The target was coenzyme PQQ synthesis protein D (PqqD) from Paenibacillus.

Target sequence: MASYIHKEKFEVLELDGESVILNADAFMVTTLNEVGSFCWSLLHEPCTIRQMIQTVQTHYAVEDESIEQDIEQFVTHLMDCGLIRHAS

Starting nanobody, numbered sequentially along the chain: EVQLVESGGGLVQPGGSLRLSCAASGGTSSRLYMGWFRQAPGKEREFVAAILSTFDAMAYADSVKGRFTISADNSKNTAYLQMNSLKPEDTAVYYCAKGTRSDWDDWGQGTLVTVSS

Predicted starting complex, target first:
């Protein structure tokens, strides 16, 4: 239903599949592990939580139902950090 | 109802270290989305650090990055804030908060950290 996208073009440093995202305007630094970095990369374009879940399940060949809640919490975290916004 | 209990605050000299703990009880979540905030006298509450234990997603204010480390122990429903190289500017009441789908819904009562010689 609701779609999400990167709030703006952030400076991102990658190392060993993990990411460090610099939000200079908010004076914050966010780090993500490999799975978090993958999910973050999907948000270059408008993406719903349902689409993220399907993409993660396909990419990692997982059927665990808990991934839905994990992704919802991840999106909430990114919103709280000022890194993503609702796509209109 | 979720209850959050901070501990570990105290008086420490500049350059010293403290470890704050925030134990969560109640609720039904098996995953930790926890944050630390601080408020110095006469100032607005400010963000310090947050962790979503899923994906090891961590965020830090620039002023503490490299000195503070947030971590979580899901089996104990506890988040930790390791504070190293403490400065007088870190003096504040530190609050933990637990996040949900909408924002930071639950808050502790705070633990005082004083950095002074």
């Amino acid at each position: 239903m609701a779609s999400y996208i990167h709030k703006e073009k952030f400076e991102v440093l990658e190392l060993d599949g993990e990411s460090v995202i610099l939000n200079a305007d908010a004076f914050m630094v966010t780090t993500l592990n490999e799975v978090g970095s993958f999910c973050w990369s999907l948000l270059h374009e408008p993406c719903t939580i349902r689409q993220m879940i399907q993409t993660v399940q396909t990419h990692y060949a997982v059927e665990d139902e808990s991934i839905e809640q994990d992704i919802e919490q991840f999106v909430t975290h990114l919103m709280d950090c000022g890194l993503i916004r609702h796509a209109s | 109802e979720v209850q959050l209990v901070e501990s570990g605050g105290g008086l420490v000299q500049p350059g010293g270290s403290l470890r704050l703990s925030c134990a969560a009880s109640g609720g039904t979540s098996s995953r930790l989305y926890m944050g630390w905030f601080r408020q110095a006298p006469g100032k607005e509450r400010e963000f310090v650090a947050a962790i979503l234990s899923t994906f090891d997603a961590m965020a830090y204010a620039d002023s503490v990055k490299g000195r503070f480390t947030i971590s979580a122990d899901n089996s104990k429903n506890t988040a930790y804030l390791q504070m190293n190289s403490l400065k007088p500017e870190d003096t504040a009441v530190y609050y933990c908060a637990k996040g949900t789908r909408s924002d930071w819904d639950d808050w502790g009562q705070g633990t005082l950290v004083t950095v002074s010689s």

All structures and outcomes described here came from computation, and none was measured experimentally.

In the first step, the binder bearing Y33→K and A59→L was predicted to stick to the target less well than the starting design. In CDR1, Y33 had hydrogen-bonded to target H77 and D80, while A59 in CDR2 had grazed target M28, V29, T30, H77 and C81. The variant could not be placed reliably on the target. Either the missing ring or crowding by leucine might have been responsible, and neither substitution was kept.

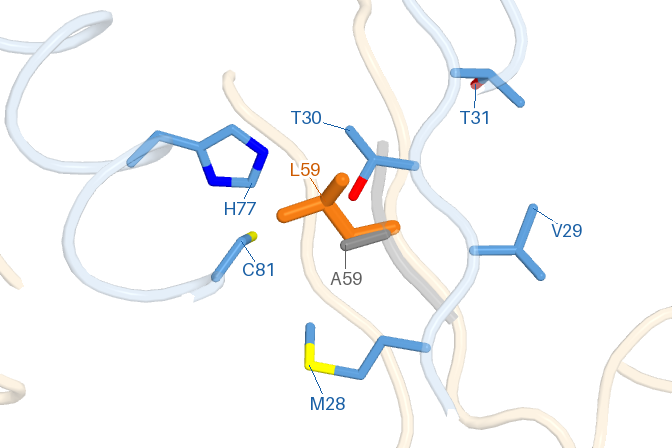
A59→L, with the variant overlaid on the earlier pose, near target M28, V29, T30, T31, H77 and C81 (old side chain gray, new orange, target residues blue). In every panel, a dashed line is a polar contact in that particular model; only those that persist from model to model count as bonds in the text.

S29→G, in CDR1, likely left complex formation about the same. Neither serine nor glycine made a lasting contact with the target, so the starting sequence remained the working design.

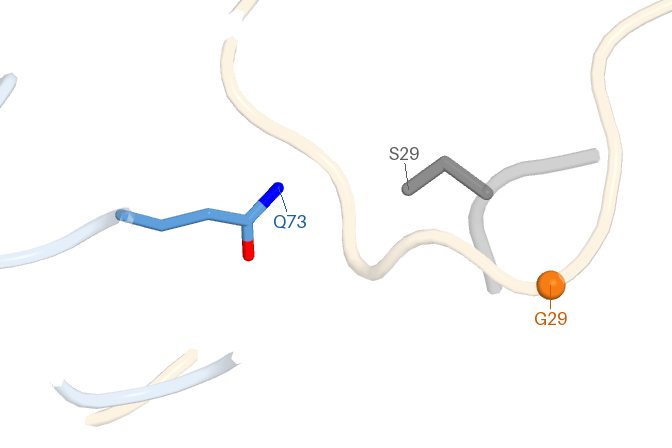
S29→G, shown with target Q73.

Against the target, the form carrying A57→V and A59→L was predicted to perform worse than the working design. A57, in CDR2, had rested against target F74, and with both alanines enlarged no dependable pose emerged. A59→L had now appeared in two unsettled variants, suggesting limited room there, although it was never tested alone. Both alanines stayed.

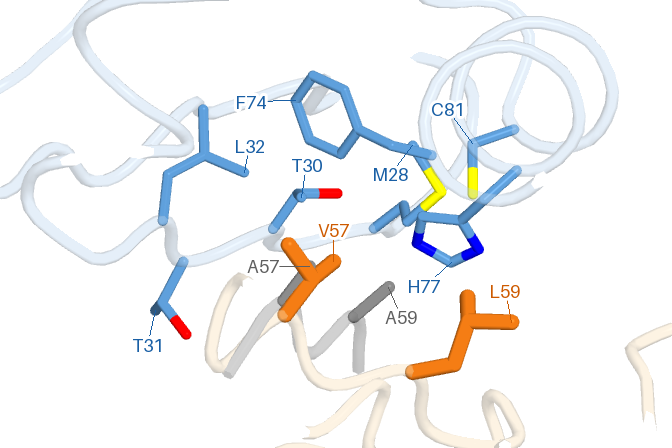
A57→V and A59→L, with target M28, T30, T31, L32, F74, H77 and C81.

All told, the R31→S variant was expected to bind more strongly, and it became the working design. The CDR1 arginine had formed a salt bridge with target D70. Serine hydrogen-bonded to both D70 and Q73, while binder L52 lost its packing on target H77. A short polar side chain may have fitted this helix face at less cost than a long, flexible one.

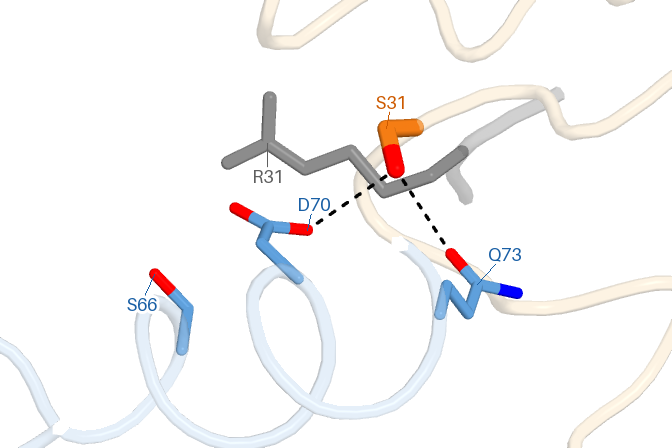
R31→S beside target S66, D70 and Q73.

For M58→K together with G99→R, the prediction was improved binding, and both were carried forward. Position 58, in CDR2, kept its backbone hydrogen bond with target T31. In CDR3, G99 had only brushed target Q73, whereas arginine reached D80 and formed a salt bridge. Binder Y33 gained packing on target T76, and binder R101 lost its hydrogen bond to that residue. The new charge pair was a plausible source of the gain, but the two substitutions were not separated.

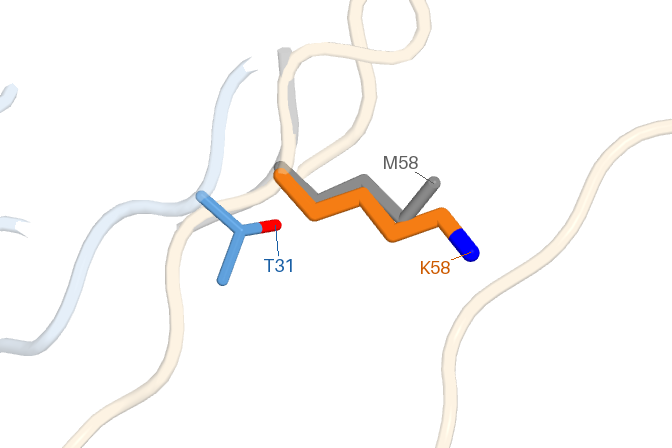
M58→K beside target T31.

What L32→I produced in the model was tighter binding, and it joined the working design. Neither side chain at this CDR1 position touched the target steadily. Next door, however, binder Y33 shifted its hydrogen bond to the backbone of target H77, and binder F55 traded contact with target D70 for C39. Isoleucine may have acted indirectly, by adjusting how the loops sat.

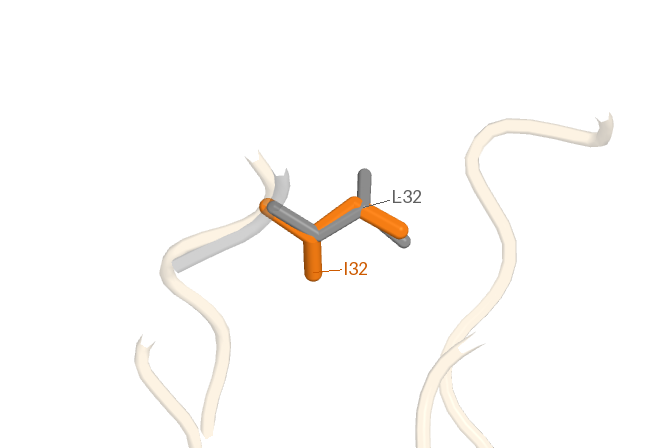
L32→I, with no target residue close enough to draw.

The binder bearing S102→D was predicted to stick about as well as the working design. This CDR3 position had no persistent target contact before or after, so the added charge apparently found nothing to engage. Serine was retained.

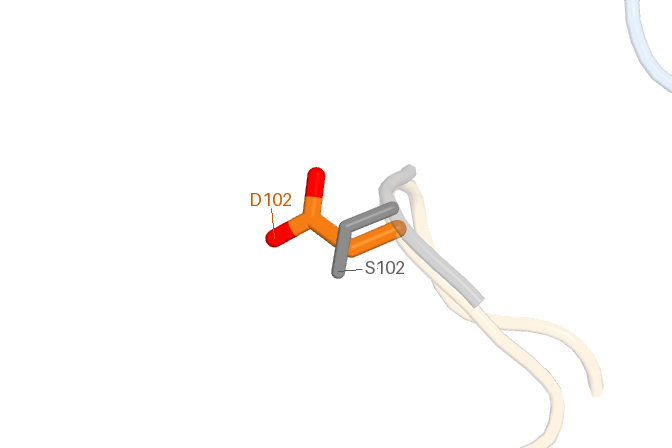
S102→D, with no target residue within drawing range.

K58→P likely disfavored complex formation by a wide margin and was dropped. The backbone hydrogen bond with target T31 survived, and proline added packing on that residue. Contacts shifted elsewhere, however: binder T54 lost a hydrogen bond to target D70, and binder F55 moved from C39 back toward D70. Proline's rigid ring may have strained the segment that paired with the target's strand.

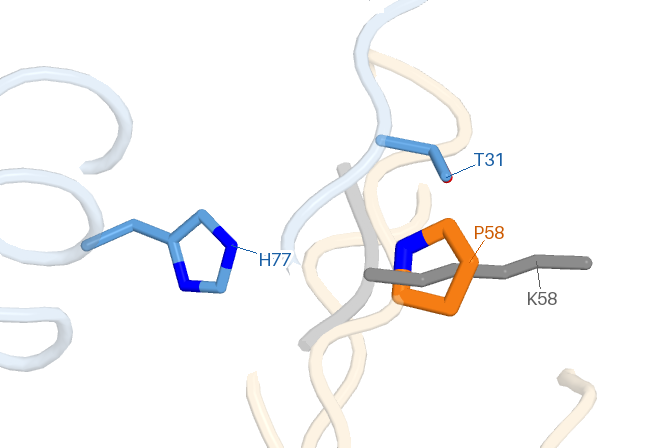
K58→P, with target T31 and H77.

Against the target, the D56→V form was predicted to perform worse, so aspartate stayed. Both side chains at this CDR2 position lay against target N33, and binder Y33 even gained a hydrogen bond to target H77. The contacts did not explain the decline, though a polar residue may better suit a place beside asparagine.

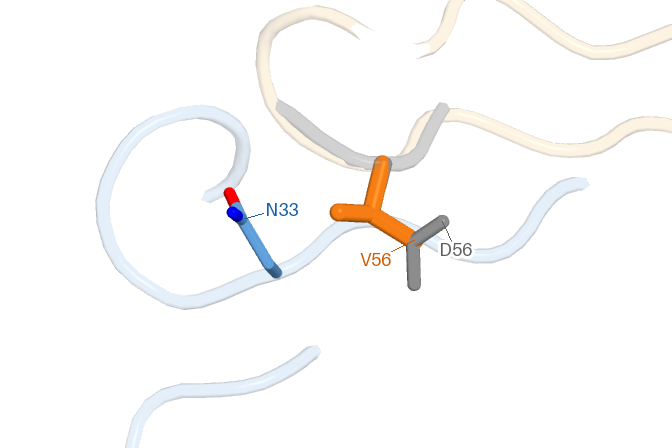
D56→V beside target N33.

All told, the variant with S30→Y and Y33→S was expected to bind far more weakly, and it was set aside. In CDR1, S30 had made no steady contact, whereas tyrosine there packed on target S66, Q69 and D70 and hydrogen-bonded to S66 and D70. Serine at binder position 33, however, gave up all of the former ring's contacts with target Q73, T76, H77 and D80. The new patch apparently could not make up for the vacated one.

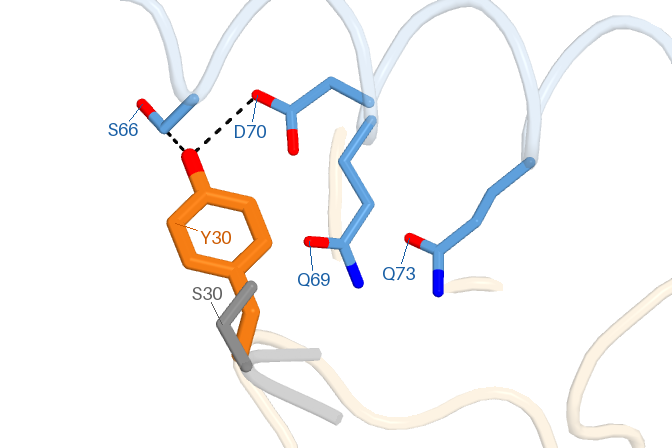
S30→Y, with target S66, Q69, D70 and Q73.

For F55→P, the computed verdict was greatly weakened binding, and phenylalanine was kept. Its ring had extended from CDR2 to lie among target V35, G36, C39, I71 and F74, while its backbone hydrogen-bonded to target N33. Proline reached only V35, G36 and F74 and lost the bonds to N33, although binder D56 picked one up. Proline probably both underfilled this hydrophobic pocket and, lacking an amide hydrogen, disrupted the backbone pairing.

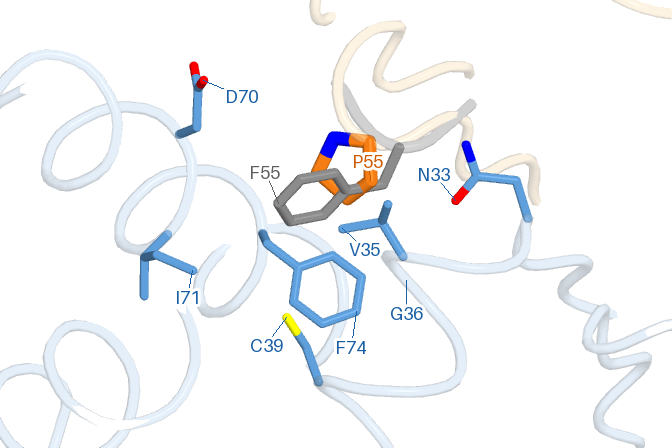
F55→P among target N33, V35, G36, C39, D70, I71 and F74.

What S31→P and Y33→R together produced was much weaker predicted binding, and neither was adopted. Proline replaced serine's hydrogen bond to target Q73 with simple packing. Arginine formed a salt bridge with target D80 but abandoned tyrosine's contacts with Q73, T76 and H77. Either loss could have mattered, as could the stiffening of CDR1.

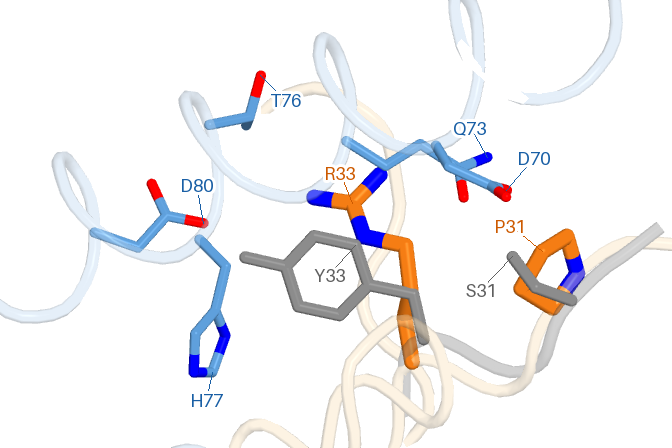
S31→P and Y33→R, with target D70, Q73, T76, H77 and D80.

The binder bearing R99→Y was predicted to stick far less well than the working design. Tyrosine lay against target T76 and D80 but could not reproduce the salt bridge to D80, and binder Y33 lost its own contact with T76. This single substitution suggested that positive charge mattered more than bulk at position 99. Arginine stayed.

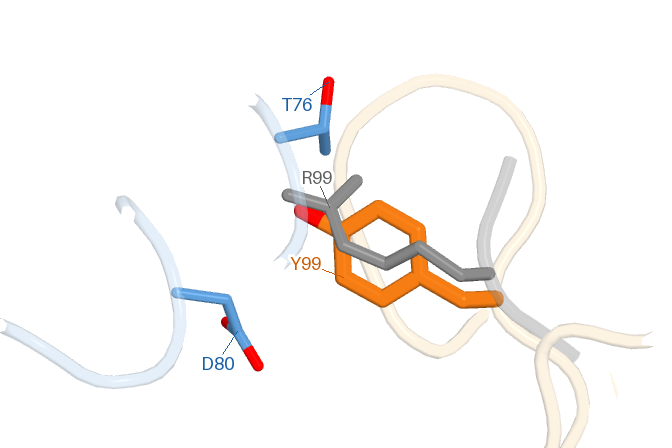
R99→Y beside target T76 and D80.

K58→T likely disfavored complex formation and was not kept. Threonine preserved the backbone bond with target T31 and added another hydrogen bond to it, while binder F55 lost touch with target C39. As with proline, extra contact at T31 did not help. The position may have preferred a long, flexible side chain such as lysine or the original methionine.

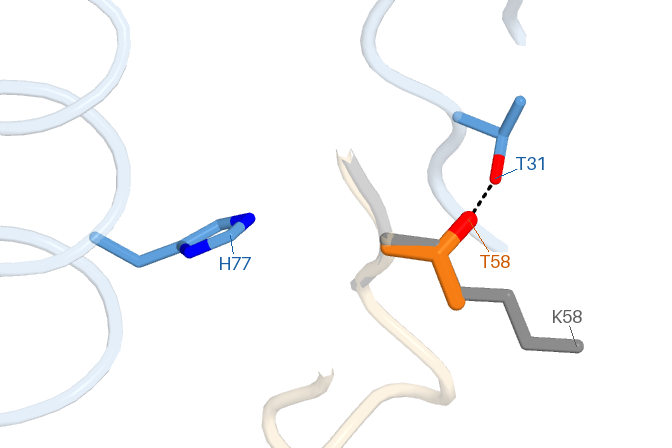
K58→T, with target T31 and H77.

Against the target, the form with T54→S and W104→Y was predicted to perform better, and it became the working design. In CDR2, serine still packed on target D70 but lacked threonine's hydrogen bond to it. In CDR3, tyrosine only skimmed target D80, as tryptophan had. Binder F55 exchanged target C39 for D70, and binder Y33 lost its hydrogen bond to D80. These contacts offered no clear explanation, and neither substitution could be credited alone.

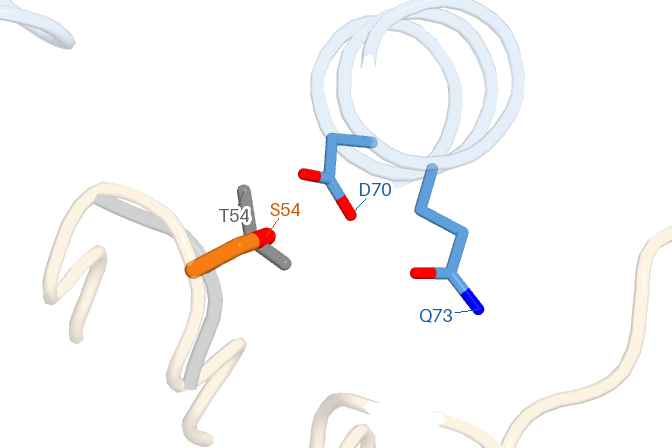
T54→S beside target D70 and Q73.

All told, the variant with A57→P and Y104→F was expected to bind more weakly, so both were discarded. Proline kept alanine's contact with target F74 and added H77, while phenylalanine lost the faint contact with target D80. Binder Y33 gained hydrogen bonds to target H77 and D80 but lost its packing on Q73 and T76 and its bond to the H77 backbone. That rearrangement may have been costly, whichever substitution caused it.

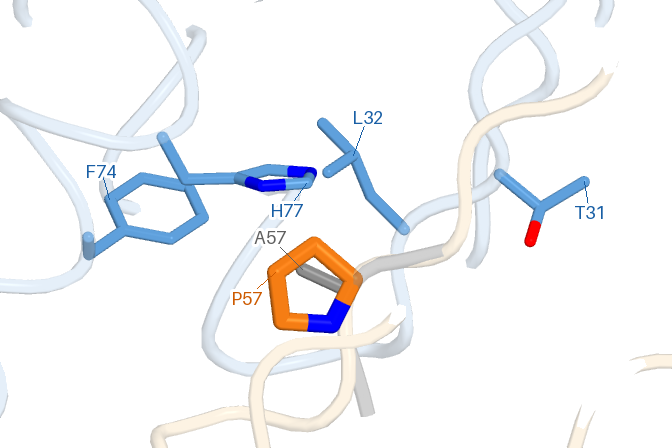
A57→P, with target T31, L32, F74 and H77.

For Y33→R with R99→G, the prediction was weakened binding, and the working design stood. Arginine at position 33 took over the packing on target T76 and the salt bridge with D80, while glycine at 99 made no steady contact. Tyrosine's contacts with target Q73 and H77 disappeared. One arginine apparently could not do the work of the tyrosine and arginine together.

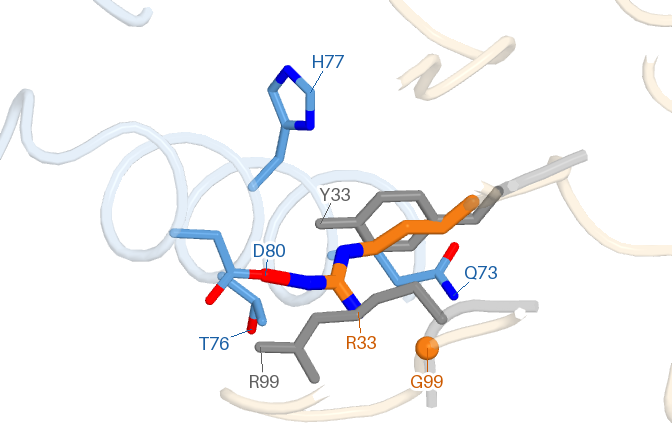
Y33→R and R99→G, with target Q73, T76, H77 and D80.

The best design overall carried R31→S, L32→I, T54→S, M58→K, G99→R and W104→Y. It had a confidently modelled interface and was predicted to bind far better than the starting nanobody.

Final sequence: EVQLVESGGGLVQPGGSLRLSCAASGGTSSSIYMGWFRQAPGKEREFVAAILSSFDAKAYADSVKGRFTISADNSKNTAYLQMNSLKPEDTAVYYCAKRTRSDYDDWGQGTLVTVSS

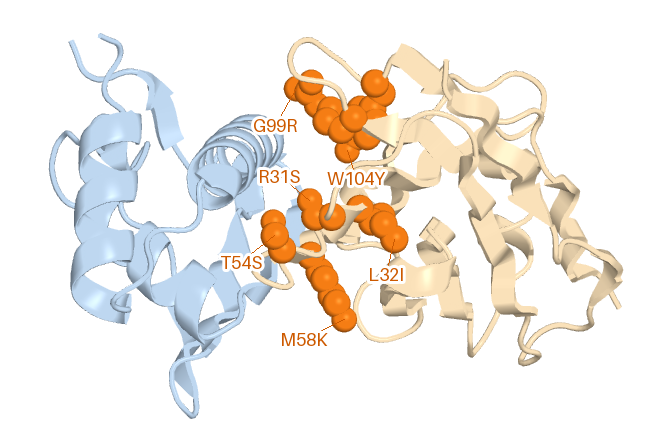
The final complex, with the target pale blue, the binder pale orange and side chains that differ from the start as orange spheres.

The predictions favored a binder that engaged both the target's strand and its helices. Binder K58, Y60 and D62 paired through their backbones with target T31, V29 and F27, flanked by framework F47 on target M28 and K65 on V29. A large hydrophobic ring at binder position 55 filled the pocket around target V35, G36, I71 and F74, with binder L52 and A57 also covering F74. Along the helix from target D70 to D80, the preferred binder residues were a small polar one at 31 for Q73, tyrosine at 33 across Q73, T76 and H77, and arginine at 99 opposite D80. Isoleucine at 32, aspartate at 56 and lysine at 58 were also favored, while the substitutions at 29 and 102 made little difference.

The predictions argued against proline at 55 or 58, threonine at 58, valine at 56 and trading away the charge at 99. Variants that replaced Y33, enlarged A57 or A59, or put proline at 31 also fared worse, although each carried a second substitution. Added contacts alone were a poor guide to predicted binding, particularly when they came at the expense of those made by binder Y33, F55 or R99.